Side-chain swaps in a minibinder against an archaeal CopG domain protein

The target is a ribbon-helix-helix CopG domain-containing protein from Archaea, or possibly one domain of it: MPVKTMSARFDDELYEEILEYAKEKGIPKTRALRELTKEGVRKWRLTKALTLYREGKVTLWKASRIAGFPLSKMVEIAASEKIPIHYGREDLERDFKSAFGEAV

The starting binder has 68 residues in three helices: MSEEEIKELRKIFEKIIREGMKTKNKKEAADKAWEIIMDTAEDEEQMIELLFIFLEVVEEVKEEKKKK

Folding the sequences together gives this model.
């Protein structure tokens, strides 16, 4: 797989926290940075997906695809954030068609 | 629901999904699945669980077709 290099400057506090994470996990600091960044991207995608779901623009199933989380995890997150889960007949038709790439 | 009831339901869902794909009438297939789920579910939690099982079987059928 192709690998890309990116450079960033960190203030002392953030840098020390990255090193602390690396030490606790027993991994190199570059791997720690990748893991922490990946978690940040997942959180960003989750926030975005939940916003769309709250706005009624996507089903929770579609939100799980956008966020990259299992649907069961999305249900847990919605419950913990007191977001009501609603799912109707039209949502099932939409998700079924969408799974096979059909426009709805 | 028992494990055996869930296993039987998954078989019914698979049949509905394959029929909907063959006839290209996914609306009718979704409607059939919806009615079965609503008739089977005892509460909202189970209804959501059964809906997720249906969508899981949809993904399984989709992945099966990709392996060829």

Much of the site lies along one target helix, where hydrophobic Leu92, Phe96 and Phe100 sit among charged Arg89, Glu93, Asp95 and Lys97. The target's flanking loops supply Tyr87 and Glu102, and its Trp61, Leu71 and Val75 face the binder's third helix. All structures and binding verdicts here come from computation, not from experiment. Each mutant is built on and compared with the best design so far, the reference.

Mutant 1. With E56Q, predicted binding goes down. Binder Glu56, on helix 3, has no stable partner on the target, yet with its charge removed the complex cannot be modelled confidently. The contacts do not explain the loss, and the swap is dropped.

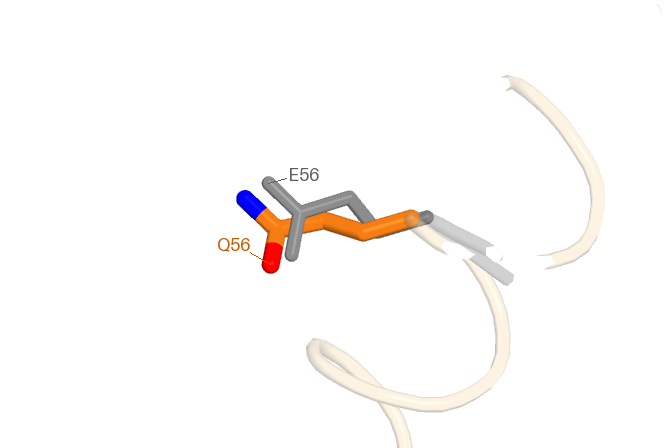
E56Q, overlaid on the earlier pose, with the old side chain gray and the new one orange; target residues, blue in these close-ups, are too distant to appear. These views use one predicted model apiece and draw its polar contacts as dashes; a bond that most other predictions lack is treated as absent in the text.

Mutant 2. E59I leaves the modelled binder about as sticky toward the target as before. Binder Glu59, on helix 3, rests against target Trp61, and isoleucine does the same. Either side chain seems able to cover that ring, so the reference stands.

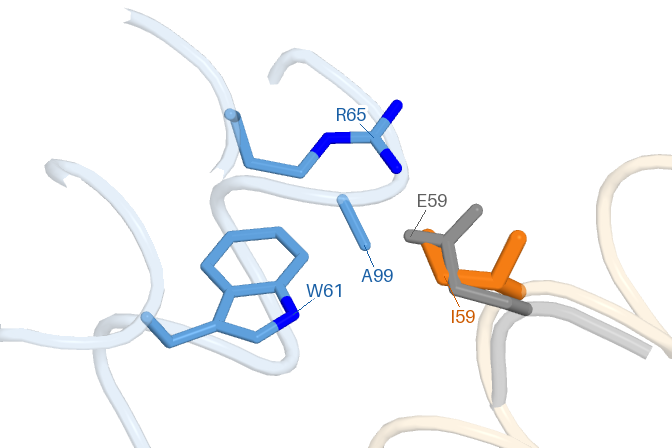
E59I beside target Trp61, Arg65 and Ala99.

Mutant 3. M21K+K27L+L55R is classed as affinity-reducing in the prediction. In the reference, binder Met21 meets target Phe100, Lys27 meets target Glu93, and Leu55 lies among target Trp61, Leu92 and Asp95. The mutant has no reliable placement and is set aside. Burying a charge at 55 is a plausible cause, but the three swaps cannot be separated.

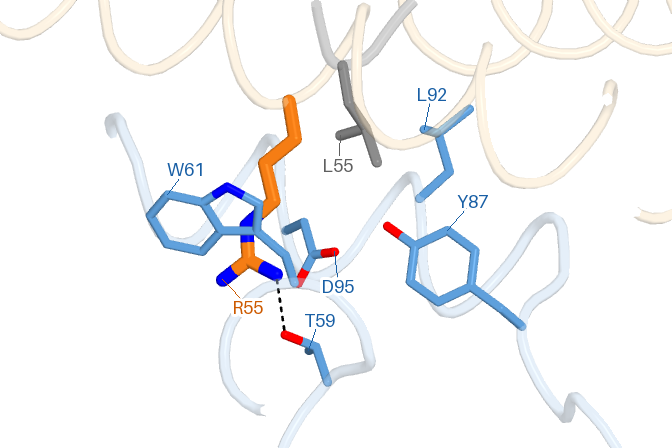
L55R with target Trp61, Tyr87, Leu92 and Asp95.

Mutant 4. Should F54M be adopted, the target is expected to be held more weakly. Binder Phe54, on helix 3, leans on target Leu92, and with methionine the docking becomes uncertain. A flexible chain may give less support than a broad, rigid ring. Phenylalanine stays.

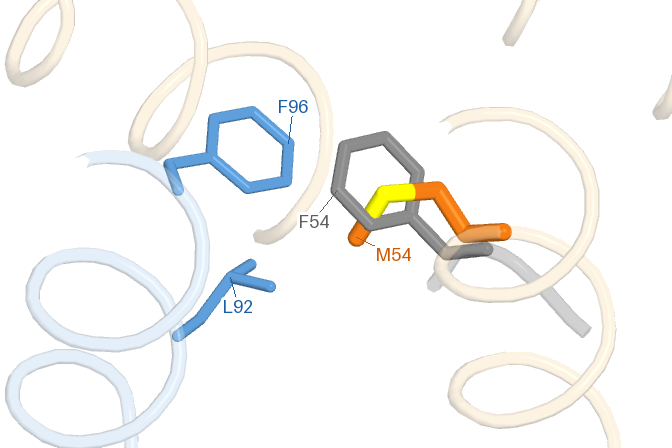
F54M near target Leu92 and Phe96.

Mutant 5. With M21L, predicted binding goes up. This position on binder helix 1 touches target Phe100 before and after the swap. Since the partner is unchanged, the gain may come from fit, or from leucine having less flexibility to lose against the ring. This becomes the reference.

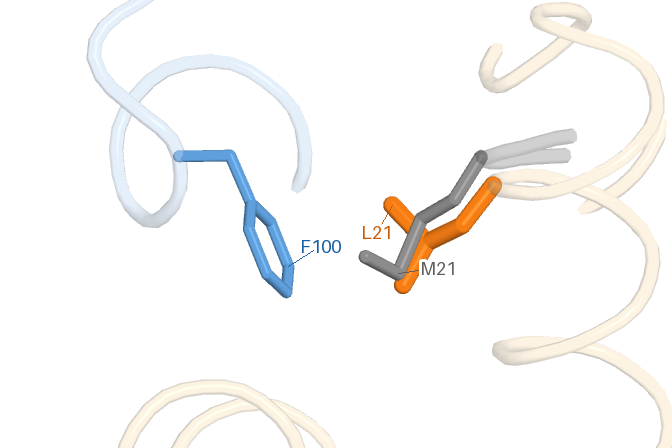
M21L next to target Phe100.

Mutant 6. W34M+E35W+L51F makes the modelled binder far less sticky. On binder helix 2, Trp34 normally covers target Gly88, Arg89 and Leu92, while Glu35 forms a salt bridge to that arginine. Binder Leu51 meets target Tyr87 and Leu92. No trustworthy arrangement emerges for the mutant, which is discarded. Losing the indole, losing the charge pair or crowding position 51 could each contribute.

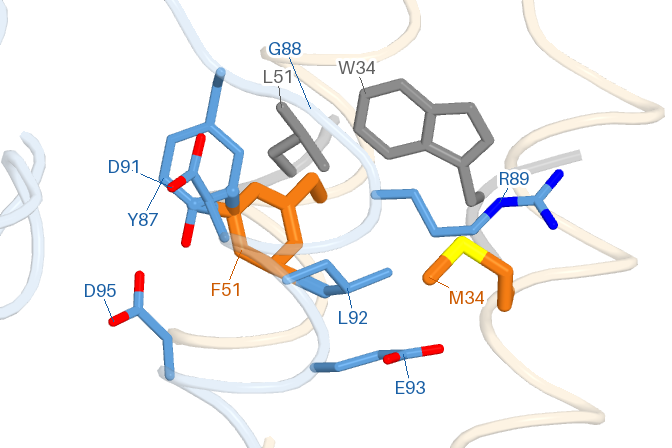
W34M and L51F with target Tyr87, Gly88, Arg89 and Leu92.

Mutant 7. K66A is computed to be affinity-neutral. Neither lysine nor alanine, late in binder helix 3, holds a contact with the target. Binder Leu21 picks up target Phe96 without evident benefit, and the reference is unchanged.

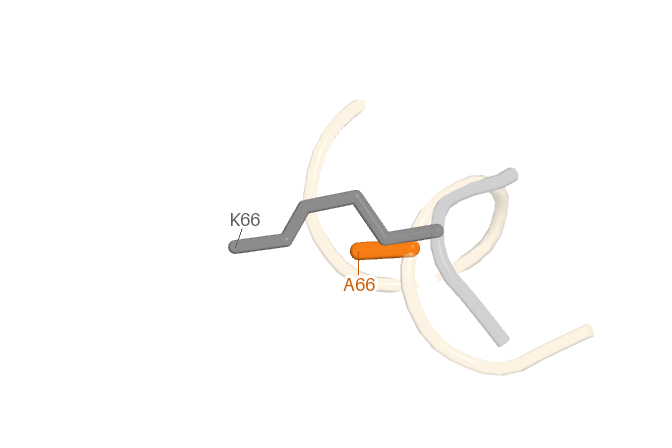
K66A, with no target residue near enough to draw.

Mutant 8. Should E5L+L51V+E59I be adopted, the target is predicted to be held more tightly. Binder position 5 stays out of the interface. The smaller Val51 keeps target Tyr87 but lets go of Leu92, and binder position 59 trades the current reference's salt bridge to target Arg65 for contact with target Trp61. Binder Leu21 and Phe54 gain target Phe96, binder Leu55 gains target Asp95, and binder Lys62 no longer sits near the like charge of target Arg65. The helices may be settling more snugly, though no single swap can take the credit, and E59I alone was neutral earlier. All three are carried forward.

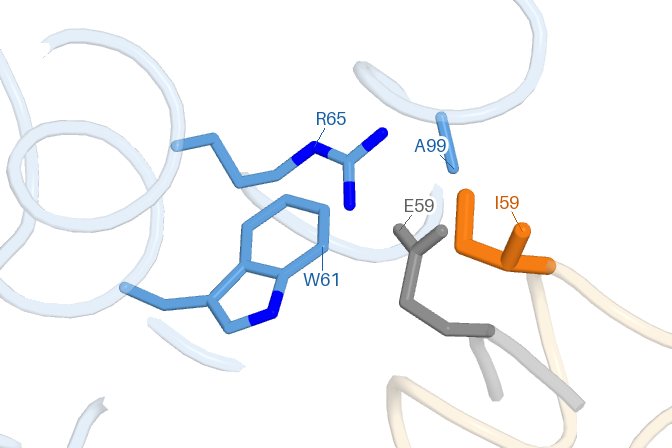
E59I with target Trp61, Arg65 and Ala99.

Mutant 9. With K26Y+D31E+L55Y, predicted binding goes down sharply. In the reference, binder Lys26 runs along target Phe96, Lys97 and Phe100 and pairs with Glu102, while binder Asp31 pairs with target Arg89. Binder Leu55 sits among target Trp61, Leu92 and Asp95, where tyrosine may be too bulky. That remains a guess, because the swaps come together and the mutant's position is unresolved. None is kept.

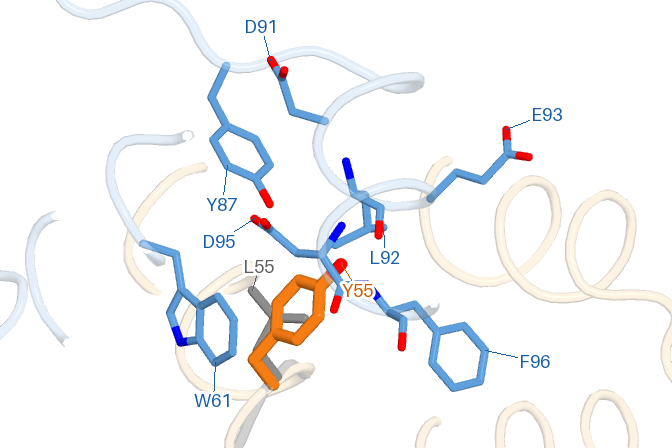
L55Y, overlaid on the earlier pose, with target Trp61, Tyr87, Leu92 and Asp95.

Mutant 10. F52E renders the modelled binder far stickier. Binder Phe52, on helix 3, simply lies against target Leu71. Glutamate keeps that contact, adds target Pro70 and hydrogen-bonds to the Leu71 backbone, and binder Val51 now reaches Leu71 too. That leucine begins a target helix, where backbone NH groups often lack partners, so the carboxylate probably caps the helix in a way no phenyl ring can. This is the new reference.

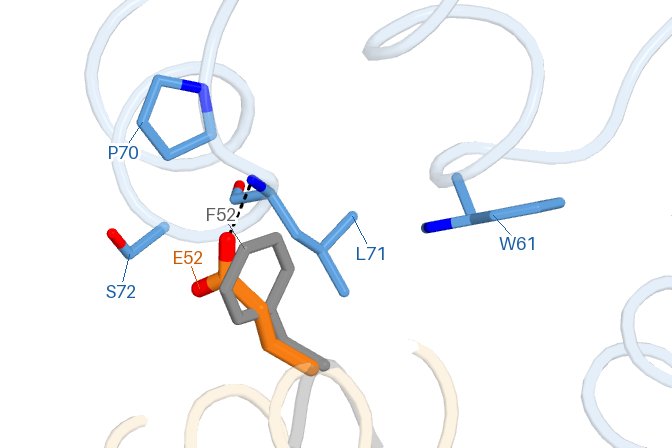
F52E with target Trp61, Pro70, Leu71 and Ser72.

Mutant 11. K68Q falls in the affinity-neutral class by prediction. The binder's last residue makes no lasting contact with the target as lysine or glutamine, so its charge seems to matter little. Lysine remains.

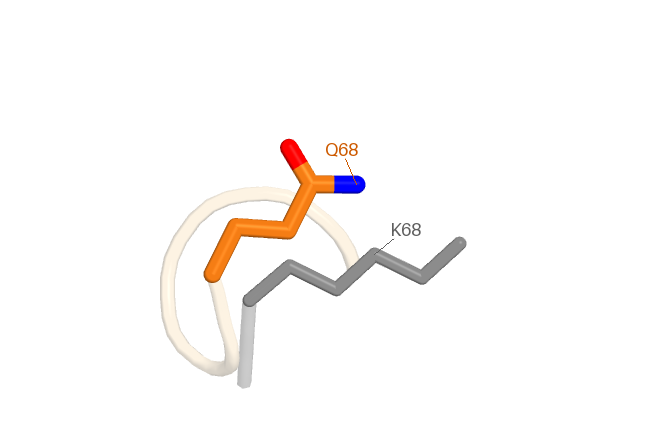
K68Q, with no target residue in drawing range.

Mutant 12. Should E56Q be adopted now, the target is expected to be held about equally tightly. Binder position 56 engages nothing on the target in either form, and the swap is not retained. Its cost in the starting design may reflect an interface that was more easily unsettled.

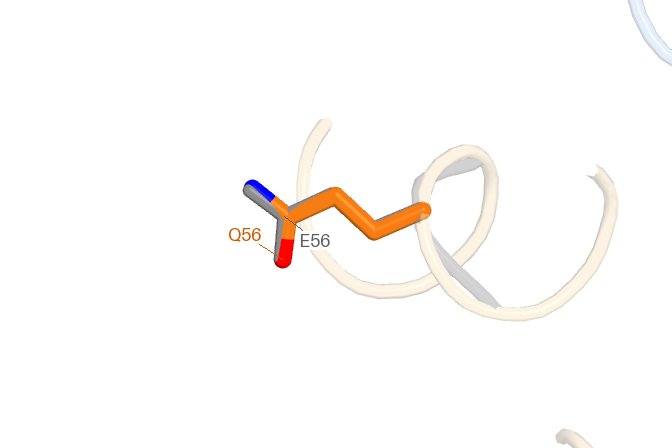
E56Q, with no target residue close enough to show.

Mutant 13. With K26Y+I48F+I53L, predicted binding stays put. Binder Tyr26 replaces the salt bridge to target Glu102 with a hydrogen bond and loses target Phe100. Binder Phe48 keeps target Leu71 and Val75 and adds target Leu60, Ile85 and Tyr87, while position 53 stays clear. Among other shifts, binder Ile59 leaves target Trp61 and binder Lys62 loses its hydrogen bond to target Ala99. Gains and losses may cancel, and the reference stands.

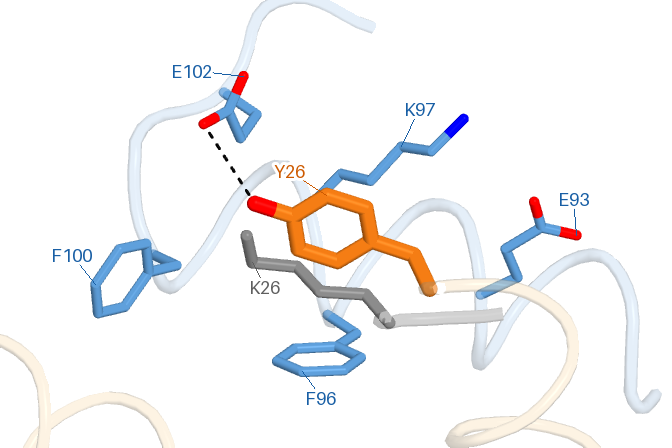
K26Y with target Phe96, Lys97, Phe100 and Glu102.

Mutant 14. R18K makes the modelled binder neither more nor less sticky. The swap preserves a positive charge on binder helix 1, where neither residue has a regular target partner, which probably explains the indifference. Arginine stays.

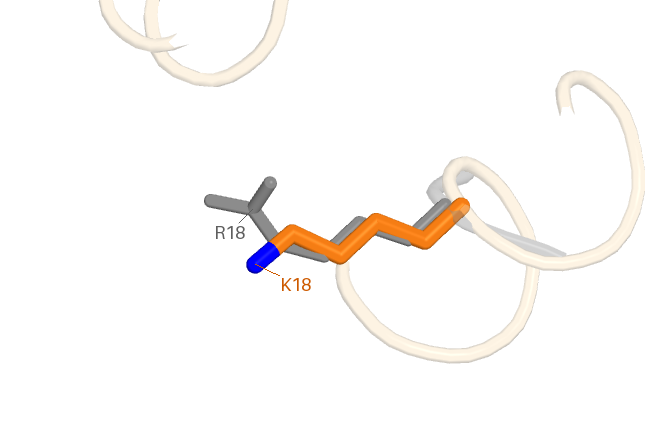
R18K, with no target residue near enough to appear.

Mutant 15. K27G+V51I+V58L is computed to be affinity-reducing. Binder Gly27 only grazes target Glu93, where lysine made proper contact. Binder Ile51 loses target Leu92, although Leu58 adds target Ala99. Binder Phe54 and Leu55 also part from target Phe96 and Leu92, respectively. Glycine may loosen helix 2, or the larger side chains may displace helix 3. The set is dropped.

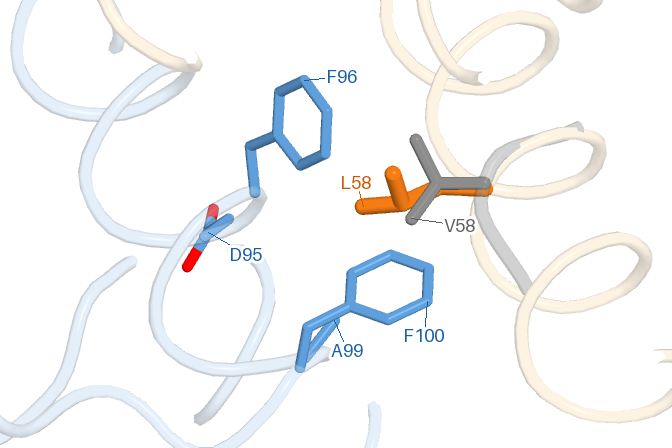
V58L with target Asp95, Phe96, Ala99 and Phe100.

Mutant 16. Should A30L be adopted, the target is predicted to be held more weakly. Binder Ala30, on helix 2, touches target Glu93, and leucine also reaches target Arg89, Leu92 and Phe96. However, binder Ile17 and Leu21 both lose Phe96, and binder Lys26 loses target Lys97. Leucine appears to act as a wedge, gaining contacts at its neighbours' expense, so alanine stays.

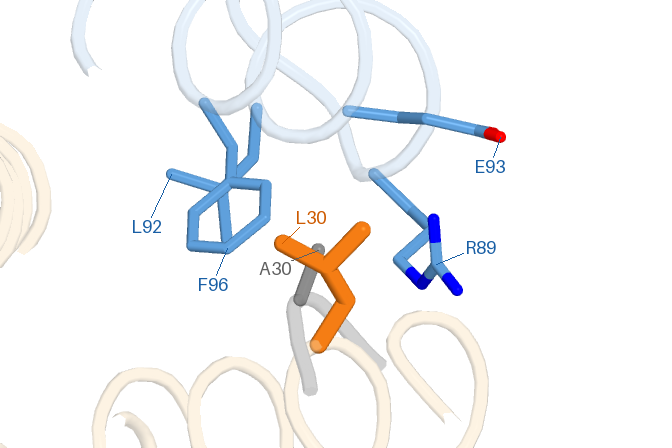
A30L among target Arg89, Leu92, Glu93 and Phe96.

Mutant 17. With M47F, predicted binding holds level. Binder Met47, on helix 3, just brushes target Tyr87. Phenylalanine meets it more fully, and binder Ile48 gains target Ser72. Extra contact here seems to add little, and the swap is not kept.

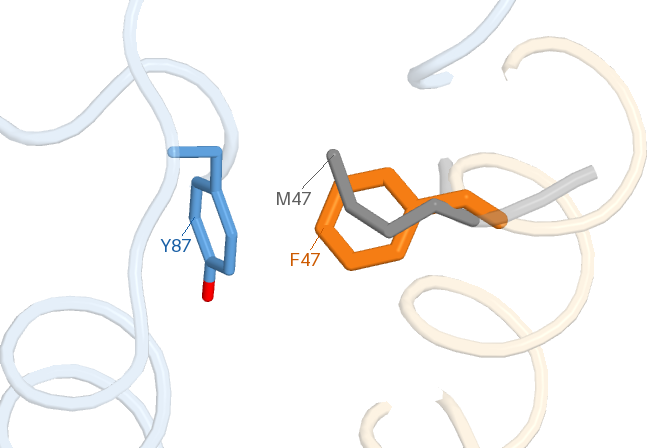
M47F beside target Tyr87.

Mutant 18. K26F+V51F+F54I leaves the modelled binder far less sticky. Binder Phe26 keeps lysine's neighbours but cannot form the salt bridge to target Glu102, which passes to binder Lys24. Binder Phe51 loses target Leu71, Ile54 loses target Leu92, and binder Ile17 and Leu21 come off target Phe96. A disturbed hydrophobic centre is a likely cause, though the blame cannot be assigned to one swap. The reference is retained.

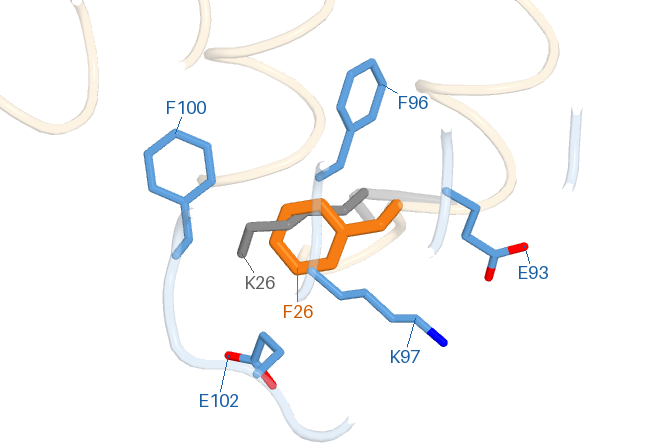
K26F with target Phe96, Lys97, Phe100 and Glu102.

Mutant 19. I17W is classed as strongly affinity-reducing in the prediction. Binder Ile17, on helix 1, nestles against target Phe96, and with tryptophan no dependable binding mode is found. The indole is probably too large for that space, and isoleucine stays.

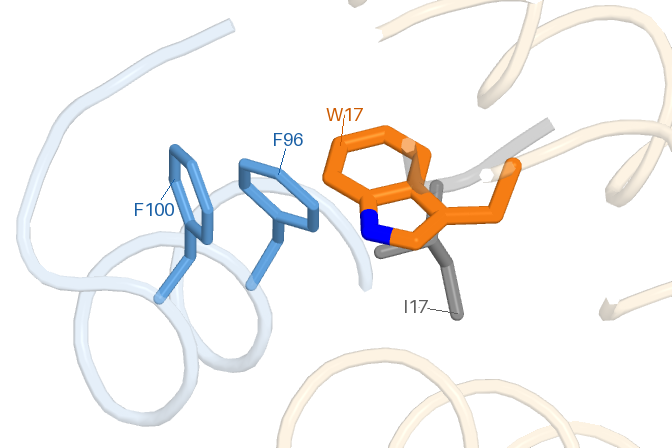
I17W near target Phe96 and Phe100.

The best design is mutant 10, which carries E5L+M21L+L51V+F52E+E59I and has a confidently modelled interface. It is predicted to bind far better than the start: MSEELIKELRKIFEKIIREGLKTKNKKEAADKAWEIIMDTAEDEEQMIELVEIFLEVVIEVKEEKKKK

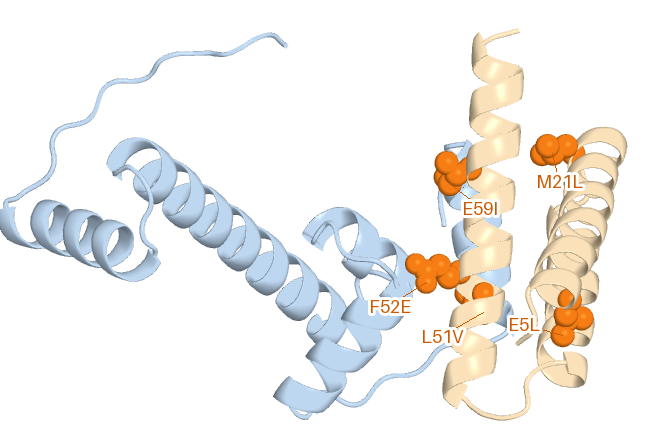
The final complex, with the target pale blue, the binder pale orange and the side chains that differ from the start as orange spheres.

The predictions favor a binder that fits closely around target Leu92, Phe96 and Phe100. On the binder, that means aliphatic residues at 17, 21, 55 and 58, with leucine preferred to methionine at 21, a small Ala30, and aromatic Trp34 and Phe54. Binder Val51 and Ile59 suit target Tyr87 and Trp61, though they improve the prediction only as part of a combination, and positions 34, 55 and 58 are never varied alone.

Around that centre, the clearest predicted gain is binder Glu52 bonding to the backbone of target Leu71. Binder Lys26 and Lys62 add polar links to target Glu102 and the Ala99 backbone, although one mutant alters both links at no net cost. The predictions argue against extra bulk at binder positions 17 and 30 and against removing the ring at 54. More tentatively, they disfavor larger residues at 51 and arginine or tyrosine at 55. Single swaps away from the interface bring no predicted gain, and added contacts are a poor trade when they pull binder helix 1 off target Phe96.